# Designing a minibinder against a DUF4258 domain-containing protein

The target is a DUF4258 domain-containing protein from unclassified Betaproteobacteria.

Target sequence: MEVAAMATYFTEHARARMQQRGISAAAIDMLLSYGRTSHDHHGGEIVFFDKAARERLAKQDPAAARLARTYAVLGSDGMVVTVGHRYRRIRH

Starting binder: MTDAKVTLQVLQEFLAEYGGQFSKDAALFFNFAIGVLEEYIASGEKDEDYLELHYAALDHFKEEAPELYEKFEARAEERLAAHRAQ

Modelled complex:
């Protein structure tokens, strides 16, 4: 719940990325509510929909499938630092 | 060693060598690139979510520090090419 409450606080950088990438605050709220968190060892967090979550989103609301590849990066203070869509595997 | 494990070594070496030059955000994204790649490797190189997040983190690092990213990319490409030739 604390993460969700602090997710209403976006840095200037995050807000710019939301505008540029067409990611709404509501999409970020969904992500923070249902996403999986991976922690770095320096206090940061990245939140994303894992495969199970993406499958559930698609079954409950096919329009929500567009959120499937959305992620957010949180700083150690809990502010959303940036957001984006993930697309590609490591290139050879 | 797999390509992912080689890449992880290069990331760790680059962080040790150039980390003092990283801005706060560049360091955040570079450390995420390391952390999610570690998770990918721990999954037996099967959890594609972590691999995709690895690329996303590197894209953010590139945005923050394009010249440092170019140095990293060149080193990684050279090391991977040498590894694959074995």
């Amino acid at each position: 719940m604390e993460v969700a409450a602090m997710a209403t606080y976006f840095t200037e950088h995050a807000r710019a990325r939301m505008q540029q990438r067409g990611i709404s605050a509501a999409a970020i709220d969904m992500l923070l509510s249902y996403g999986r968190t991976s922690h770095d060892h320096h206090g940061g967090e990245i939140v994303f929909f894992d495969k199970a979550a993406r499958e559930r989103l698609a079954k409950q609301d096919p329009a929500a499938a567009r959120l499937a590849r959305t992620y957010a990066v949180l700083g150690s203070d809990g502010m959303v630092v940036t957001v984006g869509h993930r697309y590609r595997r490591i290139r050879h | 060693m797999t390509d992912a494990k080689v890449t992880l070594q290069v990331l760790q070496e680059f962080l040790a060598e150039y980390g003092g030059q990283f801005s706060k955000d560049a360091a955040l994204f570079f450390n995420f690139a390391i952390g999610v790649l570690e998770e990918y490797i721990a999954s037996g190189e099967k959890d594609e979510d972590y691999l995709e997040l690895h690329y996303a983190a590197l894209d953010h690092f590139k945005e923050e520090a394009p010249e440092l990213y170019e140095k990293f990319e060149a080193r990684a490409e050279e090391r991977l090419a040498a590894h694959r030739a074995q």

All structures and binding changes here are computer predictions, not laboratory measurements.

## 1. F29L/A56V

What happens when the binder receives F29L in helix 2 and A56V in helix 3?

Prediction: This variant is expected to be a much weaker binder than the start. Originally, Phe29 rests against target Val73 and Thr82, and Ala56 against target Tyr71. The variant cannot be placed reliably on the target. Losing the ring or crowding Tyr71 could be responsible, but the two effects cannot be separated.

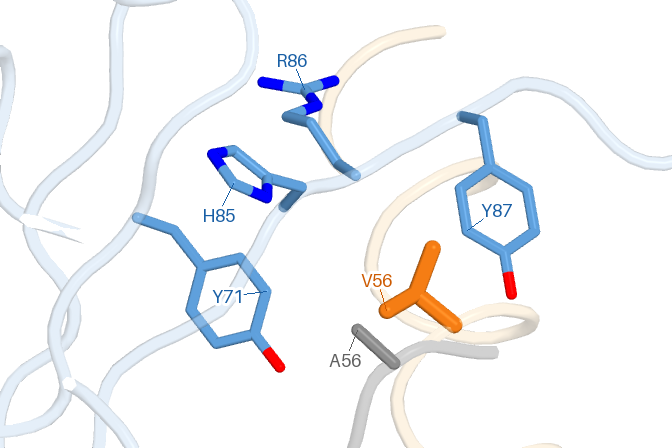
A56V, with the old side chain in gray, the new one in orange, and target Tyr71, His85, Arg86 and Tyr87 in blue. Throughout, dashed lines are the polar contacts of just the one model drawn; the description keeps to bonds found in a majority of the models.

## 2. E48D/E52M

How does the binder fare with E48D/E52M in helix 3?

Prediction: It scores far below the starting design. Glu48 has no stable target contact, whereas Glu52 forms salt bridges with target Arg69 and Arg86. Neutral methionine cannot make these, so E52M is the likelier cause, although the variant yields no trustworthy complex to inspect.

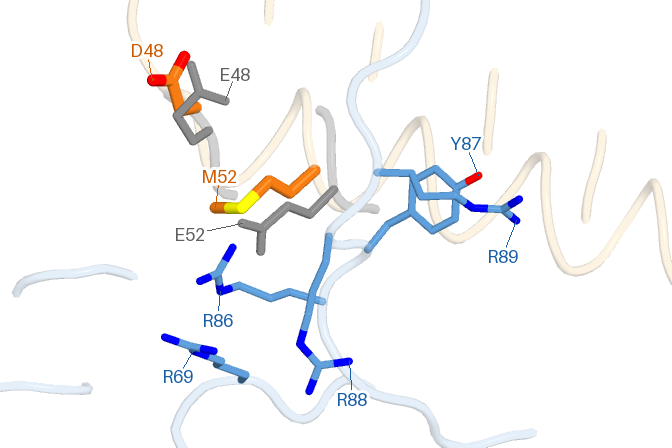
E48D/E52M, with target Arg69, Arg86, Tyr87, Arg88 and Arg89.

## 3. D49N

What does D49N, an acid-to-amide replacement in binder helix 3, do?

Prediction: It is predicted to weaken binding greatly. Asp49 forms salt bridges with target Arg54, Arg69 and Arg86 and a hydrogen bond to the backbone of target Lys51. With asparagine, the binder's placement becomes uncertain. Because the two side chains are similar in size, the negative charge is probably what matters.

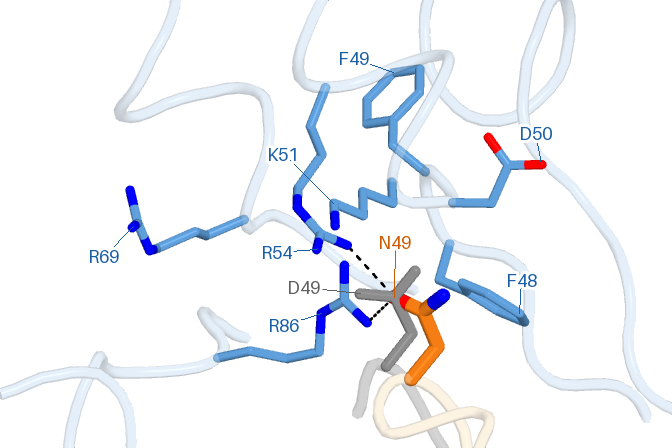
D49N, with target Phe48, Lys51, Arg54, Arg69 and Arg86.

## 4. N31T/D47W

What follows from N31T in binder helix 2 together with D47W in a loop?

Prediction: A much weaker binder is expected, so the start remains the best design so far. Asn31 hydrogen-bonds to target His42, while Asp47 only grazes target Arg36. Threonine may be too short for that bond, or tryptophan too bulky, but no dependable binding arrangement emerges to settle the matter.

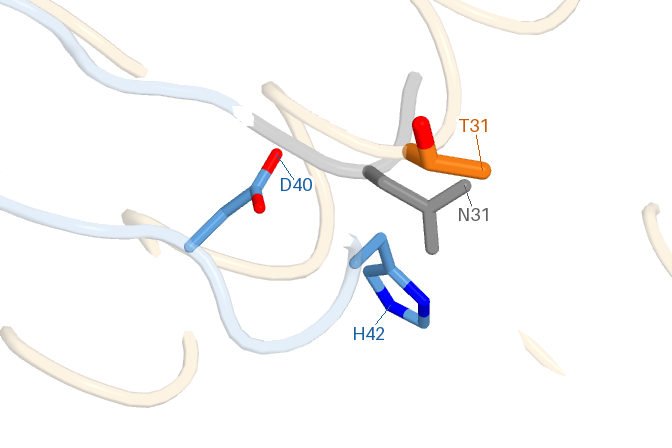
N31T, with target Asp40 and His42.

## 5. Y55L/A56K

How do the neighboring replacements Y55L/A56K in helix 3 affect the binder?

Prediction: The variant scores below the start. Tyr55 lies against target Arg89, a contact leucine does not maintain, while Lys56 still touches target Tyr71 as alanine did. Binder Asn31 also loses its hold on target His42. Aromatic rings pair well with arginine, so losing the tyrosine may contribute.

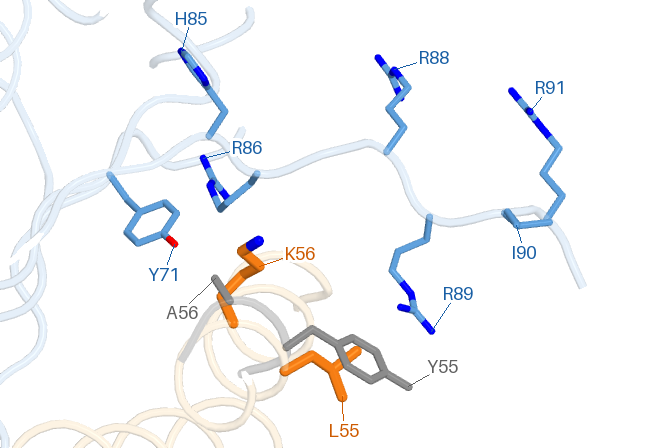
Y55L/A56K, with target Tyr71, Arg86, Arg88 and Arg89.

## 6. H60N

What is the effect of H60N in binder helix 3?

Prediction: It is predicted to strengthen binding, and this variant becomes the best design so far. His60 hydrogen-bonds to target Tyr71 and presses against both it and Thr82. Asn60 keeps the bond without that packing, and binder Phe29 gains contact with target Val81. The smaller polar side chain may let the surfaces settle together.

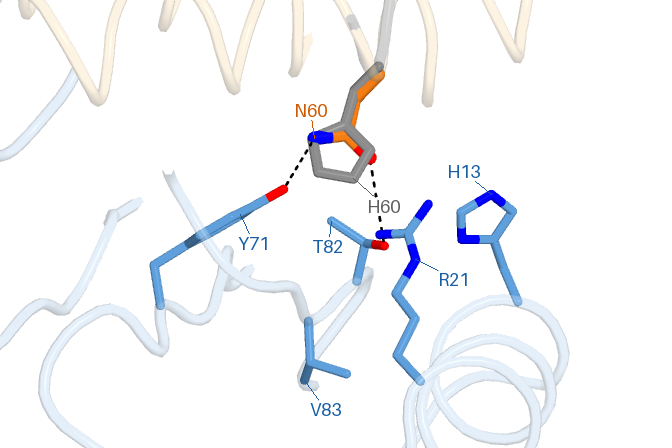
H60N, with target His13, Arg21, Tyr71, Thr82 and Val83.

## 7. L15V/G35A

With Asn60 in place, how does the binder respond to L15V in helix 1 and G35A in helix 2?

Prediction: The variant scores above the best design so far, and both replacements are kept. Position 15 has no lasting target contact before or after. Ala35 reaches target Asp40, where glycine had no stable contact, and binder Phe32 picks up target His39. Alanine may also steady the helix, though neither replacement can be credited alone.

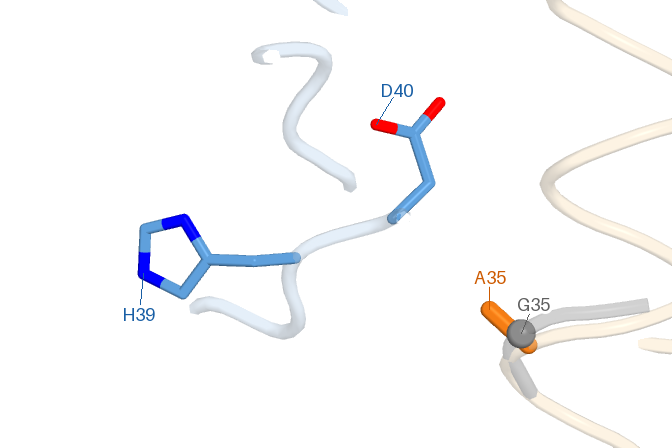
G35A, with target His39 and Asp40.

## 8. F32I

What happens when F32I exchanges a ring for a branched side chain in binder helix 2?

Prediction: The variant is expected to be a much stronger binder and is carried forward. Phe32 touches target His39, Asp40, Gly44, Glu45, Ile46 and Val73. Ile32 keeps only Asp40, Glu45 and Ile46, while binder Asn31 gains contact with target Asp40. A smaller hydrophobic group plausibly fits this patch better, even though it touches less of it.

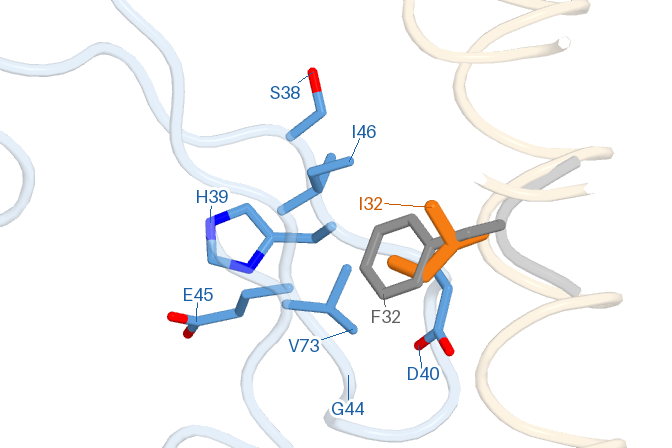
F32I, with target His39, Asp40, Gly44, Glu45, Ile46 and Val73.

## 9. E39F/L53I

How does the binder do with E39F in helix 2 and L53I in helix 3?

Prediction: It scores far below the best design so far. Phe39 leans on target Ser38, which Glu39 only brushed. Ile53 keeps leucine's target partners, Ile46, Phe48, Tyr71 and Arg86. However, binder Glu52 loses its packing against target Arg86 and Tyr87, and binder Ile32 trades target Glu45 for Val73. Branching nearer the backbone at position 53 might shift the helix, but Phe39 could also be responsible.

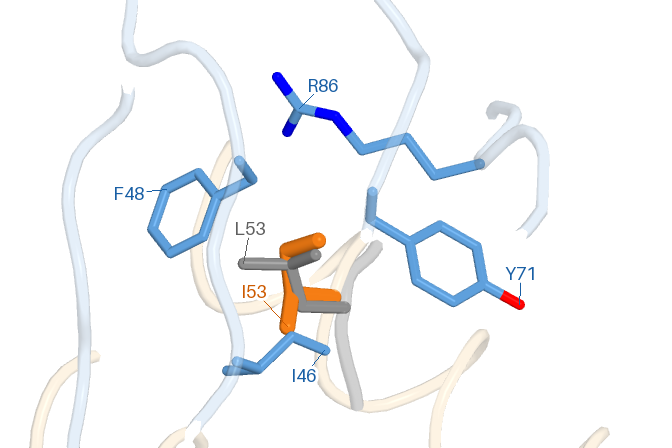
L53I, with target Ile46, Phe48, Tyr71 and Arg86.

## 10. E52K/E63P

What results from E52K/E63P in binder helix 3?

Prediction: The pair is predicted to weaken binding sharply. Glu52 forms salt bridges with target Arg69 and Arg86, and Glu63 with target Arg17 and Arg21. Lys52 merely rests against Arg86, and Pro63 holds no steady contact. A positive charge among arginines is probably unfavorable, and proline may distort the helix as well.

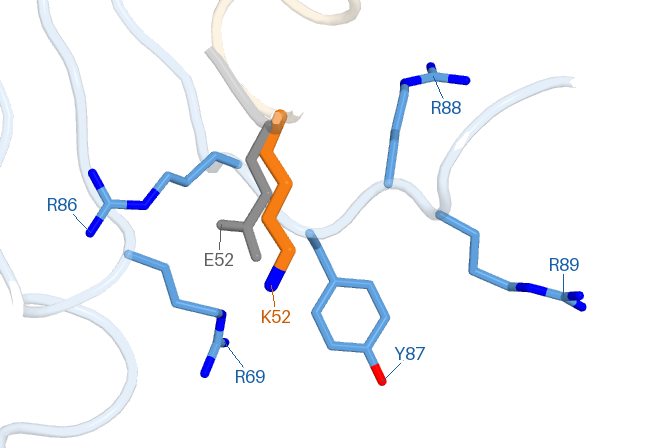
E52K, with target Arg69, Arg86, Tyr87, Arg88 and Arg89.

## 11. K24E/I32M

Where does a binder with K24E/I32M in helix 2 stand?

Prediction: It scores about level with the best design so far and is not kept. Neither residue at position 24 engages the target. Met32 retains isoleucine's contacts with target Asp40, Glu45 and Ile46 and adds Gly44, while binder Asn31 loses target Asp40. Position 32 appears to accept either of these nonaromatic hydrophobic side chains.

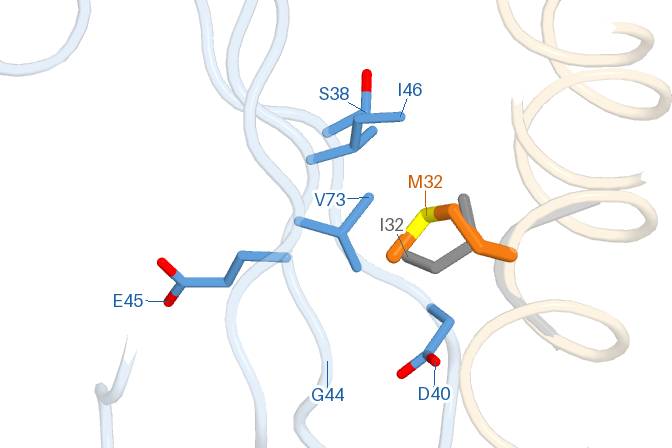
I32M, with target Asp40, Gly44, Glu45 and Ile46.

## 12. D3W

What does D3W, near the beginning of binder helix 1, do?

Prediction: Binding is expected to stay about the same, and Asp3 is retained. Aspartate only skims target Arg91, and tryptophan finds no stable partner. The position seems too peripheral for its size or charge to matter much.

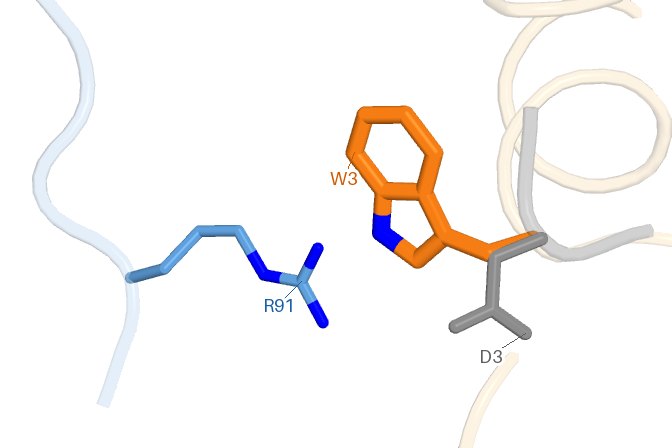
D3W, with target Arg91.

## 13. A35D/E45R

How do A35D in helix 2 and E45R in the following loop affect the binder?

Prediction: Together they are predicted to weaken binding. Ala35 sits against target Asp40, whereas Asp35 makes only glancing contact with target His39 and His41. Binder Ile32 also loses target Asp40 and Glu45, though it gains Val73. Binder position 45 has no steady contact either way, so repulsion between Asp35 and target Asp40 is a plausible, unproven cause.

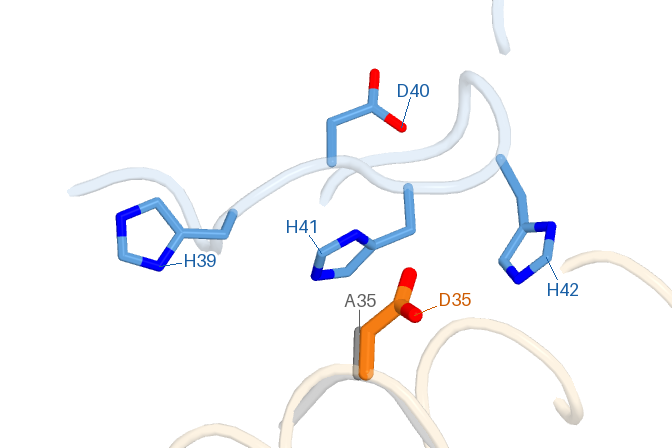
A35D, with target His39, Asp40, His41 and His42.

## 14. Y40L

What is the outcome of Y40L in binder helix 2?

Prediction: Modelled binding is essentially unchanged, and Tyr40 stays. Neither tyrosine nor leucine makes a persistent target contact, which suggests that the interface does not depend on this ring.

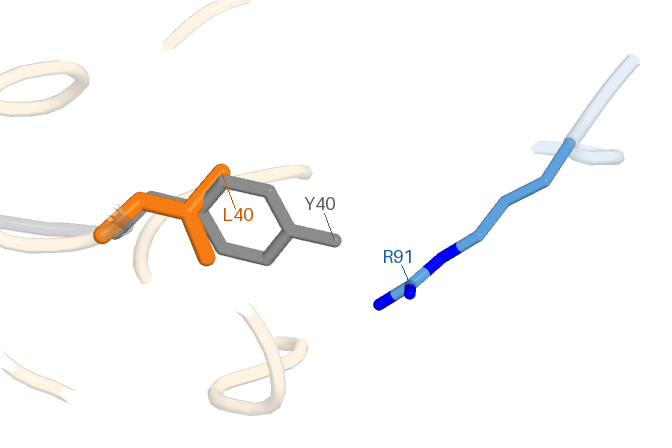
Y40L, with target Arg91.

## 15. L28N/N60H

What happens when L28N in binder helix 2 accompanies N60H in helix 3?

Prediction: The variant is expected to be a weaker binder than the best design so far. Leu28 covers target Val73, Gly75 and Val81, a nonpolar patch that Asn28 hardly reaches. His60 keeps the hydrogen bond to target Tyr71 but lacks the one Asn60 now makes to Thr82. Binder Glu63 also loses its salt bridge to target Arg21. Both replacements may contribute, since N60H reverses an earlier gain.

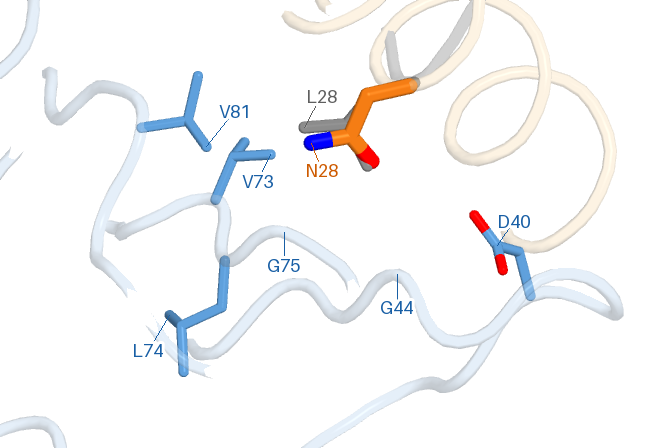
L28N, with target Val73, Leu74, Gly75 and Val81.

## 16. F29Y/D49N

How does the binder fare with F29Y in helix 2 and D49N in helix 3?

Prediction: It scores below the best design so far. Tyr29 keeps phenylalanine's contacts with target Val73, Val81 and Thr82, though binder Asn60 loses its bond to Thr82. Asn49 makes hydrogen bonds to target Arg54 and Arg86 in place of salt bridges and loses the bond to the Lys51 backbone. As in variant 3, the missing charge is a likely cause. The drop is milder here, perhaps because the rest of the interface now fits better.

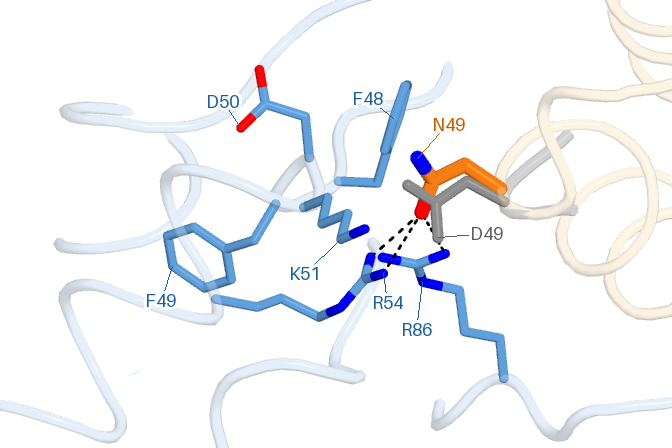
D49N, with target Phe48, Lys51, Arg54 and Arg86.

## What this target wants from a binder

The best design overall is variant 8, which carries L15V/F32I/G35A/H60N. Its interface is modelled with confidence, and it is expected to be a much stronger binder than the start.

Final binder: MTDAKVTLQVLQEFVAEYGGQFSKDAALFFNIAIAVLEEYIASGEKDEDYLELHYAALDNFKEEAPELYEKFEARAEERLAAHRAQ

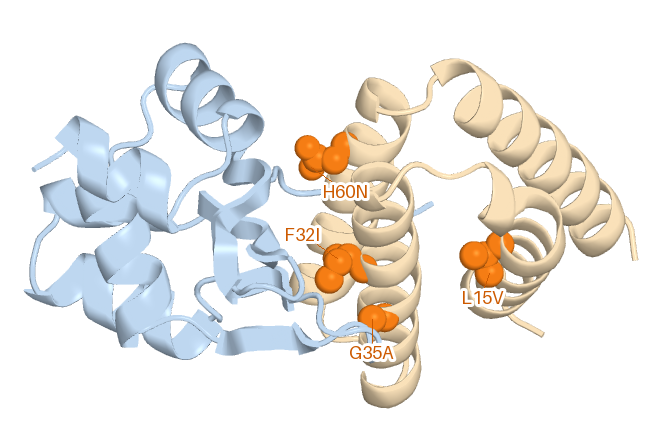
The final complex, with the target in pale blue, the binder in pale orange and the side chains that differ from the start as orange spheres.

The predictions favor acidic side chains along binder helix 3, facing the target's arginines. Asp49 pairs with Arg54 and Arg86, Glu52 with Arg69 and Arg86, Asp59 with Arg89, and Glu63 with Arg17 and Arg21. The evidence is clearest for Asp49, the only one replaced on its own.

They also favor hydrophobic groups of suitable size. Binder Leu28 and Phe29 cover target Val73 and Val81, while binder Leu53 sits among target Ile46, Phe48 and Tyr71. At binder position 32, isoleucine does far better than phenylalanine, and methionine appears tolerated. Compact residues suit two other binder sites: asparagine at 60, bonding to target Tyr71 and Thr82, and probably alanine at 35, beside target Asp40.

The predictions argue against neutralizing binder Asp49. Less certainly, because these replacements came in pairs, they also discourage removing or reversing the charge at binder position 52, proline at 63, an acid at 35, a polar residue at 28 and loss of the ring at 55. The replacements tried at binder positions 3 and 40, outside the main interface, make little predicted difference.